A histidine in a loop is the landmark of this site, which also takes in a helix bearing valine, isoleucine and tyrosine among acidic residues. The target is a helix-turn-helix domain-containing protein from Lachnospiraceae, and the binder is an 84-residue minibinder. All structures and binding effects here are computed, and none is measured.

Target sequence: MKSFRETYESLKKGQRDATIAAKANLHKSTLSRIKNEVIPPKRDYLWSLAMALELTMDETDELFSSCGLCMASQYHLTDLEKEREDIIKECISAGKYSVVELDIRLYEAGYQPLGNKGTK

Starting binder: MKDIYELLYNVLKKDKKLVKYALDKIKYQKEEYADSDEEERKEHQYNYFFEVFKILFSRLFDLSDEELEKRSKEAAEVVMKLIN

The two are predicted to dock like this:
Amino acid sequence: MKSFRETYESLKKGQRDATIAAKANLHKSTLSRIKNEVIPPKRDYLWSLAMALELTMDETDELFSSCGLCMASQYHLTDLEKEREDIIKECISAGKYSVVELDIRLYEAGYQPLGNKGTK
Amino acid sequence: MKDIYELLYNVLKKDKKLVKYALDKIKYQKEEYADSDEEERKEHQYNYFFEVFKILFSRLFDLSDEELEKRSKEAAEVVMKLIN
Repeated sequence: MKSFRETYESLKKGQRDATIAAKANLHKSTLSRIKNEVIPPKRDYLWSLAMALELTMDETDELFSSCGLCMASQYHLTDLEKEREDIIKECISAGKYSVVELDIRLYEAGYQPLGNKGTK
Repeated sequence: MKDIYELLYNVLKKDKKLVKYALDKIKYQKEEYADSDEEERKEHQYNYFFEVFKILFSRLFDLSDEELEKRSKEAAEVVMKLIN
């Protein structure tokens, strides 16, 4: 079974971590922690990475599964959280991979944006 | 063409919620990056605001691609000075 790190490195396709962090609107230290921590990353970090890596829905599901998560898990999410993530999925399905534009769209719809509270 | 402060004033009038979101994000980042990551925080914040203003200016104004990029950089620089 492929680890998160192995899955991420495969999906990254030789791009630099700094480039991916910038596209994901994440600090490079946050990305480093996600890659090197034993605890699973948060769902919003995985969504940000899926956008930055320009993943298909199947590849996004692969990324979630590598962390022991289910992209479409019903029992982990409230109806509001599912509605919010439907917006994110719509962007991925349409090939619209701007994290900043997604954040604005979420905010305008009354949902919390993909946030980086920072790490340290 | 309008100066950058007139453009910013129009954005602030039309989208106070987005301005509040951006200020809240800055606040959390300052708290989390108070130590060794200040330069990374500033670079992250600048890139974030640059992209935000590109989107907002393209929605609100009829700018060429060149002017859109120039004005978005100017706007991001103004915000960075105000928060630092």

Substitutions are always in the binder. Each design is made from, and compared with, the parent sequence, meaning the best so far. Its substitutions are carried forward only if it comes out ahead.

What happens with D35->W in a loop and I55->L in helix 3?

Prediction: The design scores below the parent sequence. Binder I55 originally rests against target V100, E101 and I104, while binder D35 only grazes target K120. The variant cannot be placed reliably, so contacts cannot tell us which substitution matters.

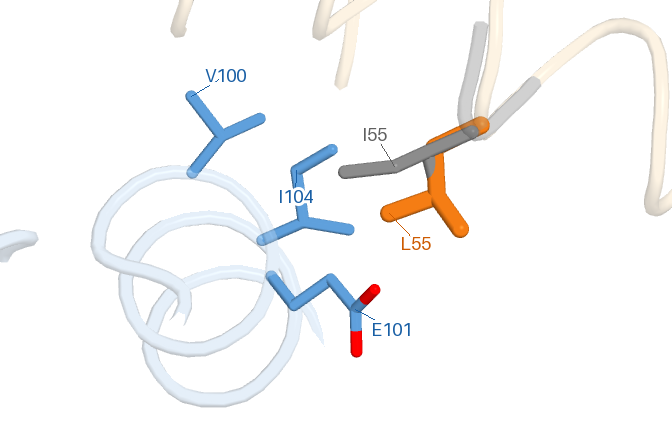
I55->L beside target V100, E101 and I104, with the old side chain gray, the new one orange and target residues blue. Each close-up shows one of several predicted models, with close polar atoms joined by dashes; the description keeps to bonds found in a majority of the models.

How about changing aromatic rings in helix 2, with Y28->W and Y33->H?

Prediction: The result is about level. The tryptophan settles against target N116, but the smaller histidine scarcely reaches target H27, where tyrosine packs. Binder Y21 also loses contact with target P113. Gains and losses may cancel.

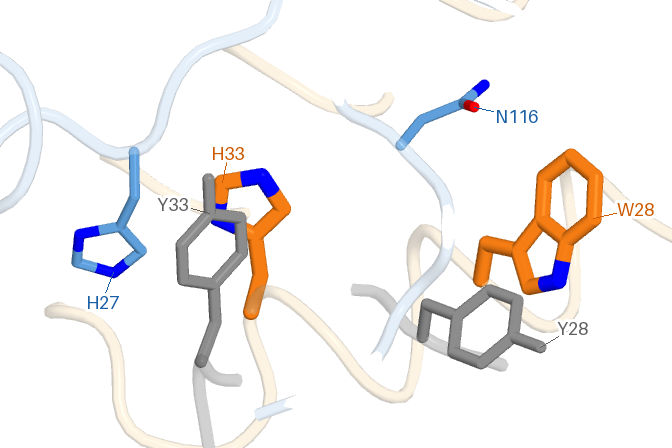
Y28->W and Y33->H with target H27 and N116, the old binder overlaid on the new pose.

What do K17->V in helix 2 and R59->H in helix 3 do?

Prediction: They are predicted to weaken binding. In the parent sequence, K17 lies against target Y107 and hydrogen-bonds to its backbone, while binder R59 forms a salt bridge with target E108. Histidine, shorter and mostly neutral, probably cannot replace that bridge, though no dependable pose confirms this.

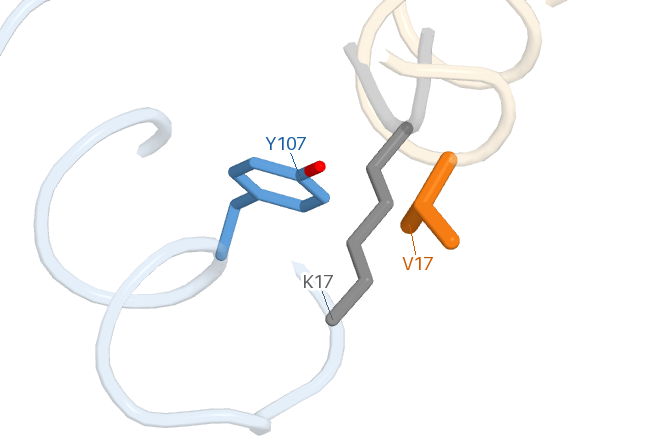
K17->V beside target Y107.

Suppose helix 3 takes E40->T and R59->V?

Prediction: This design comes out behind, and its placement is uncertain. The original side chains form salt bridges with target K28 and E108, respectively. Uncharged replacements cannot, which plausibly explains the decline.

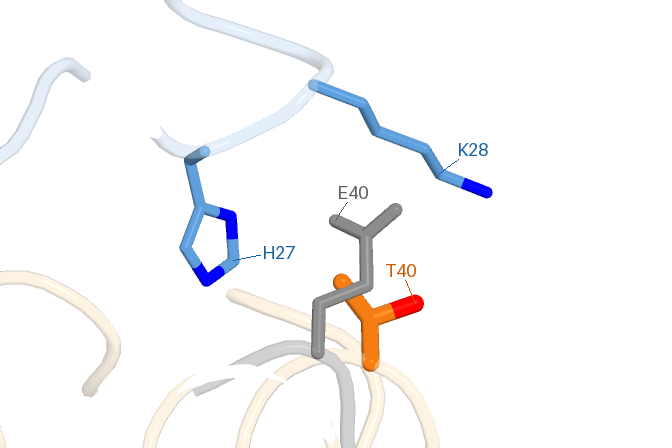
E40->T with target H27 and K28, the variant overlaid on the earlier pose.

And H44->S with Y48->H, in the same helix?

Prediction: Binding is expected to weaken. Both original rings lean on target N25, with the histidine hydrogen-bonding to it and the tyrosine also reaching target V100. Smaller side chains may leave gaps, but no trustworthy pose emerges.

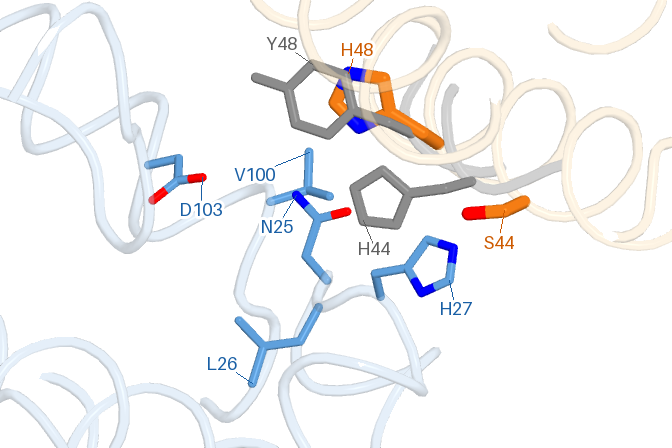
H44->S and Y48->H with target N25, L26, H27, V100 and D103.

What follows from K25->Q in helix 2 and S36->M in the loop?

Prediction: The design scores far above the parent sequence and replaces it. Binder position 25 only brushes the target before and after. Serine hardly meets target K120, whereas methionine lays its long nonpolar chain against target H27. Binder Y28 and Y33 also gain hydrogen bonds to the backbone of target N25 and L26, respectively. A closer fit around this target loop seems responsible, though neither substitution is tested alone.

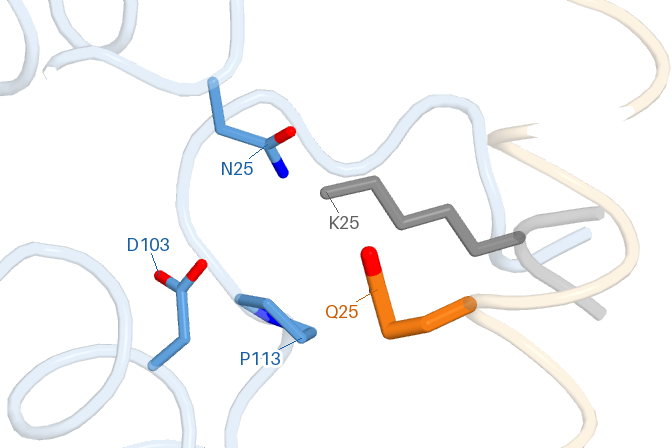
K25->Q with target N25, D103 and P113.

What if helix 2 sheds hydroxyl groups through Y21->F and Y33->F?

Prediction: The pair is predicted to strengthen binding, and both are kept. Binder F21 preserves the packing against target D103, I104, Y107 and P113. Binder F33 stays against target L26 and H27, giving up tyrosine's hydrogen bonds to their backbone. The rings apparently matter more than the hydroxyls, which are costly to remove from water.

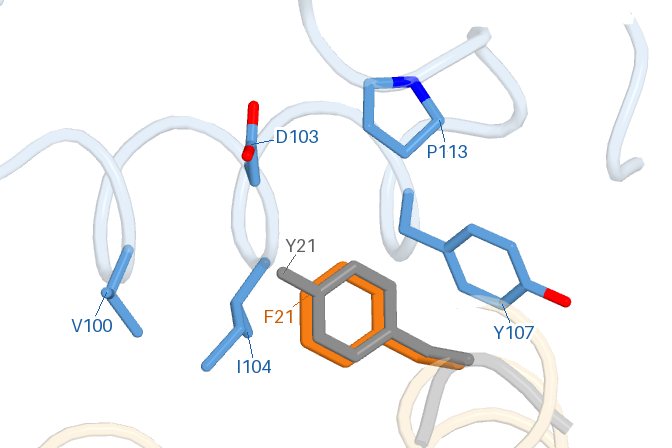
Y21->F with target V100, D103, I104, Y107 and P113.

How do those positions respond to F21->M and F33->H?

Prediction: The design falls far behind. Methionine keeps the same neighbours, while histidine leaves target L26 and hydrogen-bonds to target T30. The binder shifts, and its K17 loses hold of target Y107 and E108. A flexible chain and a polar ring may seat it less well than phenylalanines do.

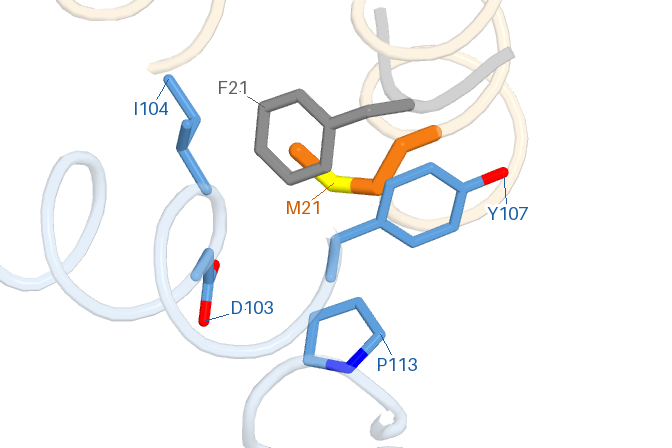
F21->M with target D103, I104, Y107 and P113.

What about F33->L together with E40->R?

Prediction: Modelled binding weakens sharply. Unlike phenylalanine, leucine misses target L26 and only skims H27. Arginine forfeits the salt bridge to target K28, whose positive charge may repel it.

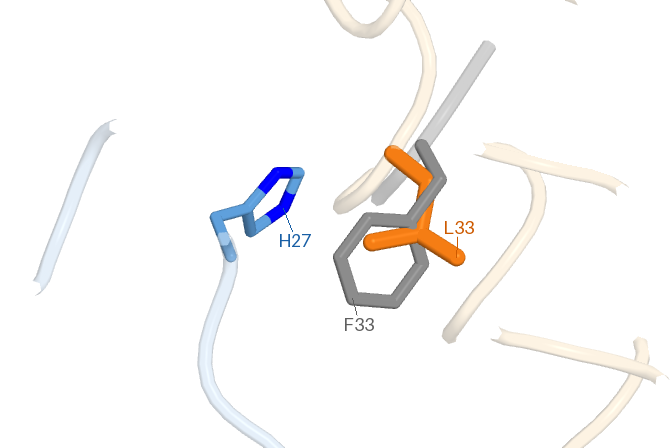
F33->L with target H27, the old binder overlaid on the new pose.

And if F33->L comes with L18->A, also in helix 2?

Prediction: This too scores far below the parent sequence. Alanine loses the contact with target E108, and neither new side chain touches the target steadily. The shared F33->L is a suspect, but it is never isolated.

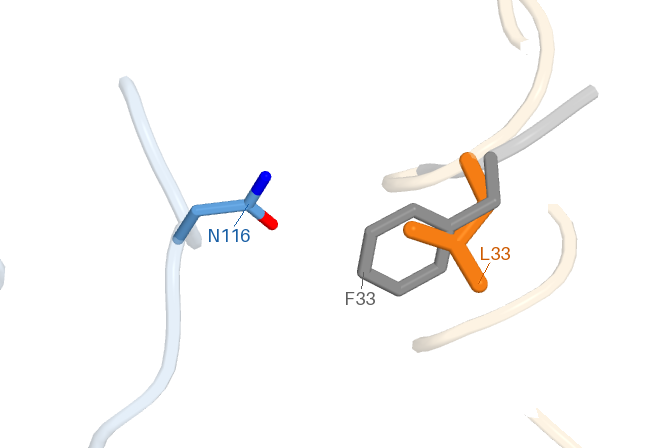
F33->L with target N116, the old binder overlaid on the new pose.

Where do F33->Y and D35->H leave us?

Prediction: The design comes out behind. Tyrosine still packs against target L26 and H27 and adds hydrogen bonds to the target backbone. However, the aspartate's hydrogen bond to target H27 disappears, and binder K17 and L18 part from target E108. New bonds apparently need not repay losses elsewhere.

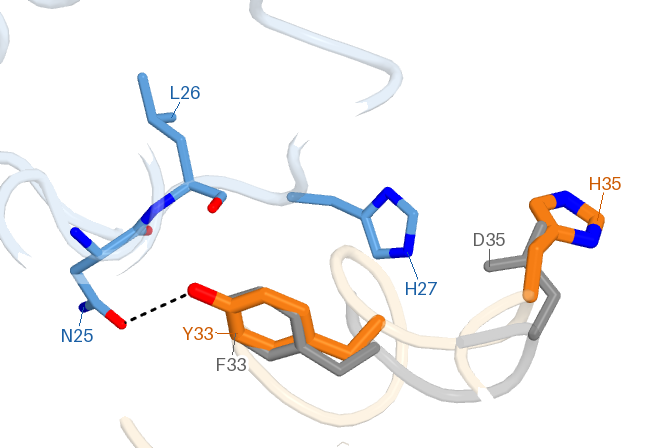
F33->Y and D35->H with target N25, L26 and H27.

How does K17->V fare alongside Q29->M in helix 2?

Prediction: This design comes out ahead and becomes the parent sequence. Valine remains against target Y107 and E108 without lysine's backbone hydrogen bond. Methionine trades glutamine's hydrogen bond to target N25 for packing, and binder F33 now reaches that residue too. Nonpolar contact seems to serve well here, and the earlier setback with K17->V may owe more to R59->H.

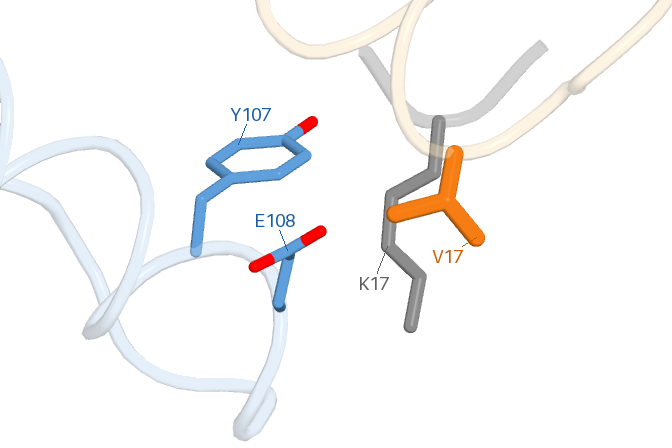
K17->V with target Y107 and E108.

What should we expect from D35->G and H44->R?

Prediction: They score below the parent sequence. Glycine has no side chain to hydrogen-bond with target H27. Arginine stays against target A22 but exchanges histidine's contacts with target N25 for hydrogen bonds to the backbone of target A21 and L26.

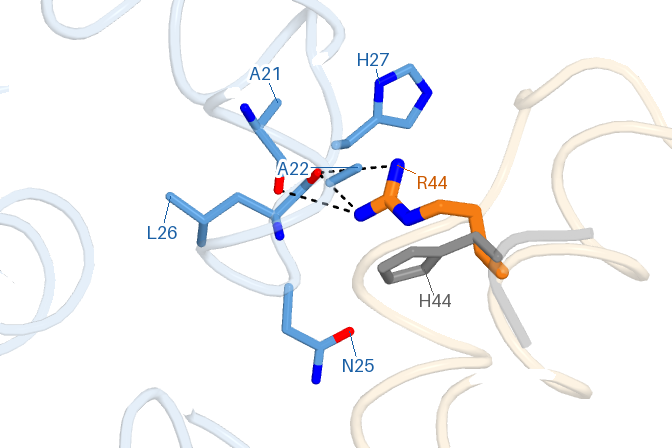
H44->R with target A21, A22, N25, L26 and H27.

What if H44->R is paired instead with L60->Y in helix 3?

Prediction: The outcome is essentially unchanged, so the parent sequence stays. Arginine makes the same exchange, and binder position 60 has no lasting target contact either way. This suggests that D35->G carries the previous penalty, perhaps through the lost hydrogen bond or a looser loop.

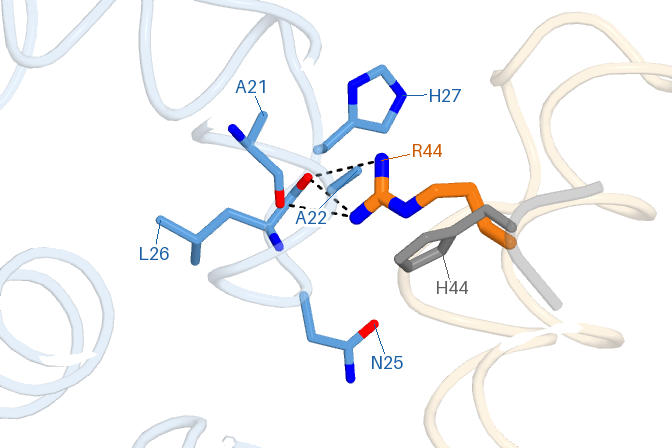
H44->R beside target A21, A22, N25, L26 and H27.

How does helix 1 take I4->A and Y9->E?

Prediction: Computed binding weakens. Neither position holds the target before or after, so contacts do not explain this. The substitutions might disturb the binder's own fold.

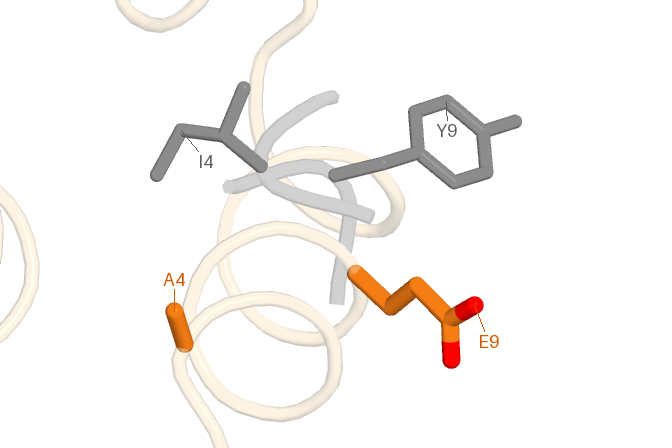
I4->A and Y9->E, the old binder overlaid on the new pose, with no target residue near enough to draw.

What comes of F33->K with I55->T?

Prediction: The design lands far behind. Lysine abandons phenylalanine's packing against target N25, L26 and H27, and binder D35 and E40 lose their hydrogen bond and salt bridge, respectively. Threonine keeps isoleucine's neighbours but brings a polar group to nonpolar target V100 and I104. Both substitutions may contribute.

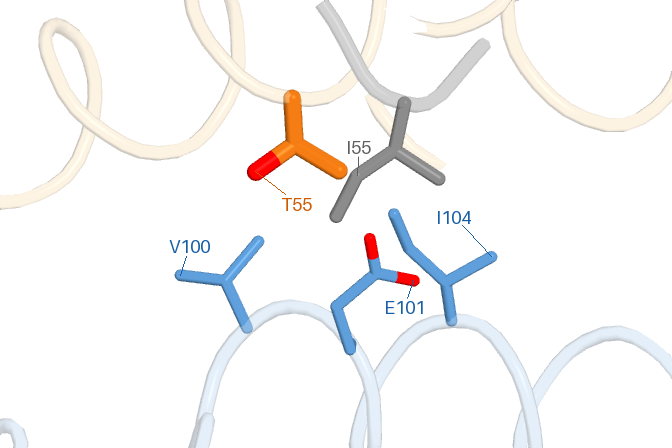
I55->T with target V100, E101 and I104.

The best design overall carries K17->V, Y21->F, K25->Q, Q29->M, Y33->F and S36->M. It scores far above the start, with a confidently predicted interface.

Final binder: MKDIYELLYNVLKKDKVLVKFALDQIKYMKEEFADMDEEERKEHQYNYFFEVFKILFSRLFDLSDEELEKRSKEAAEVVMKLIN

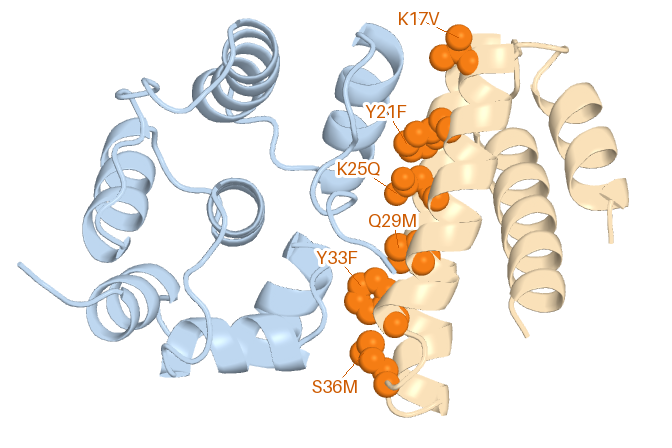
The final complex, with the target pale blue, the binder pale orange and side chains that differ from the start as orange spheres.

So what does this target want? At the target loop spanning N25 to H27, the predictions favor a binder with phenylalanine at 33, methionines at 29 and 36, and a hydrogen-bonding aspartate at 35. Binder position 44 suits histidine and appears to tolerate arginine. Along the target helix from V100 to E108, they favor a binder with valine at 17 and phenylalanine at 21 that retains L18, Y48 and I55. Binder E40 and R59 supply charges opposite to target K28 and E108.

Because the substitutions come in pairs, these preferences are inferences. The predictions argue against replacing binder F33 with a smaller or charged side chain, removing the salt bridges, shrinking the rings of helix 3, or assuming that helix 1 is free to change.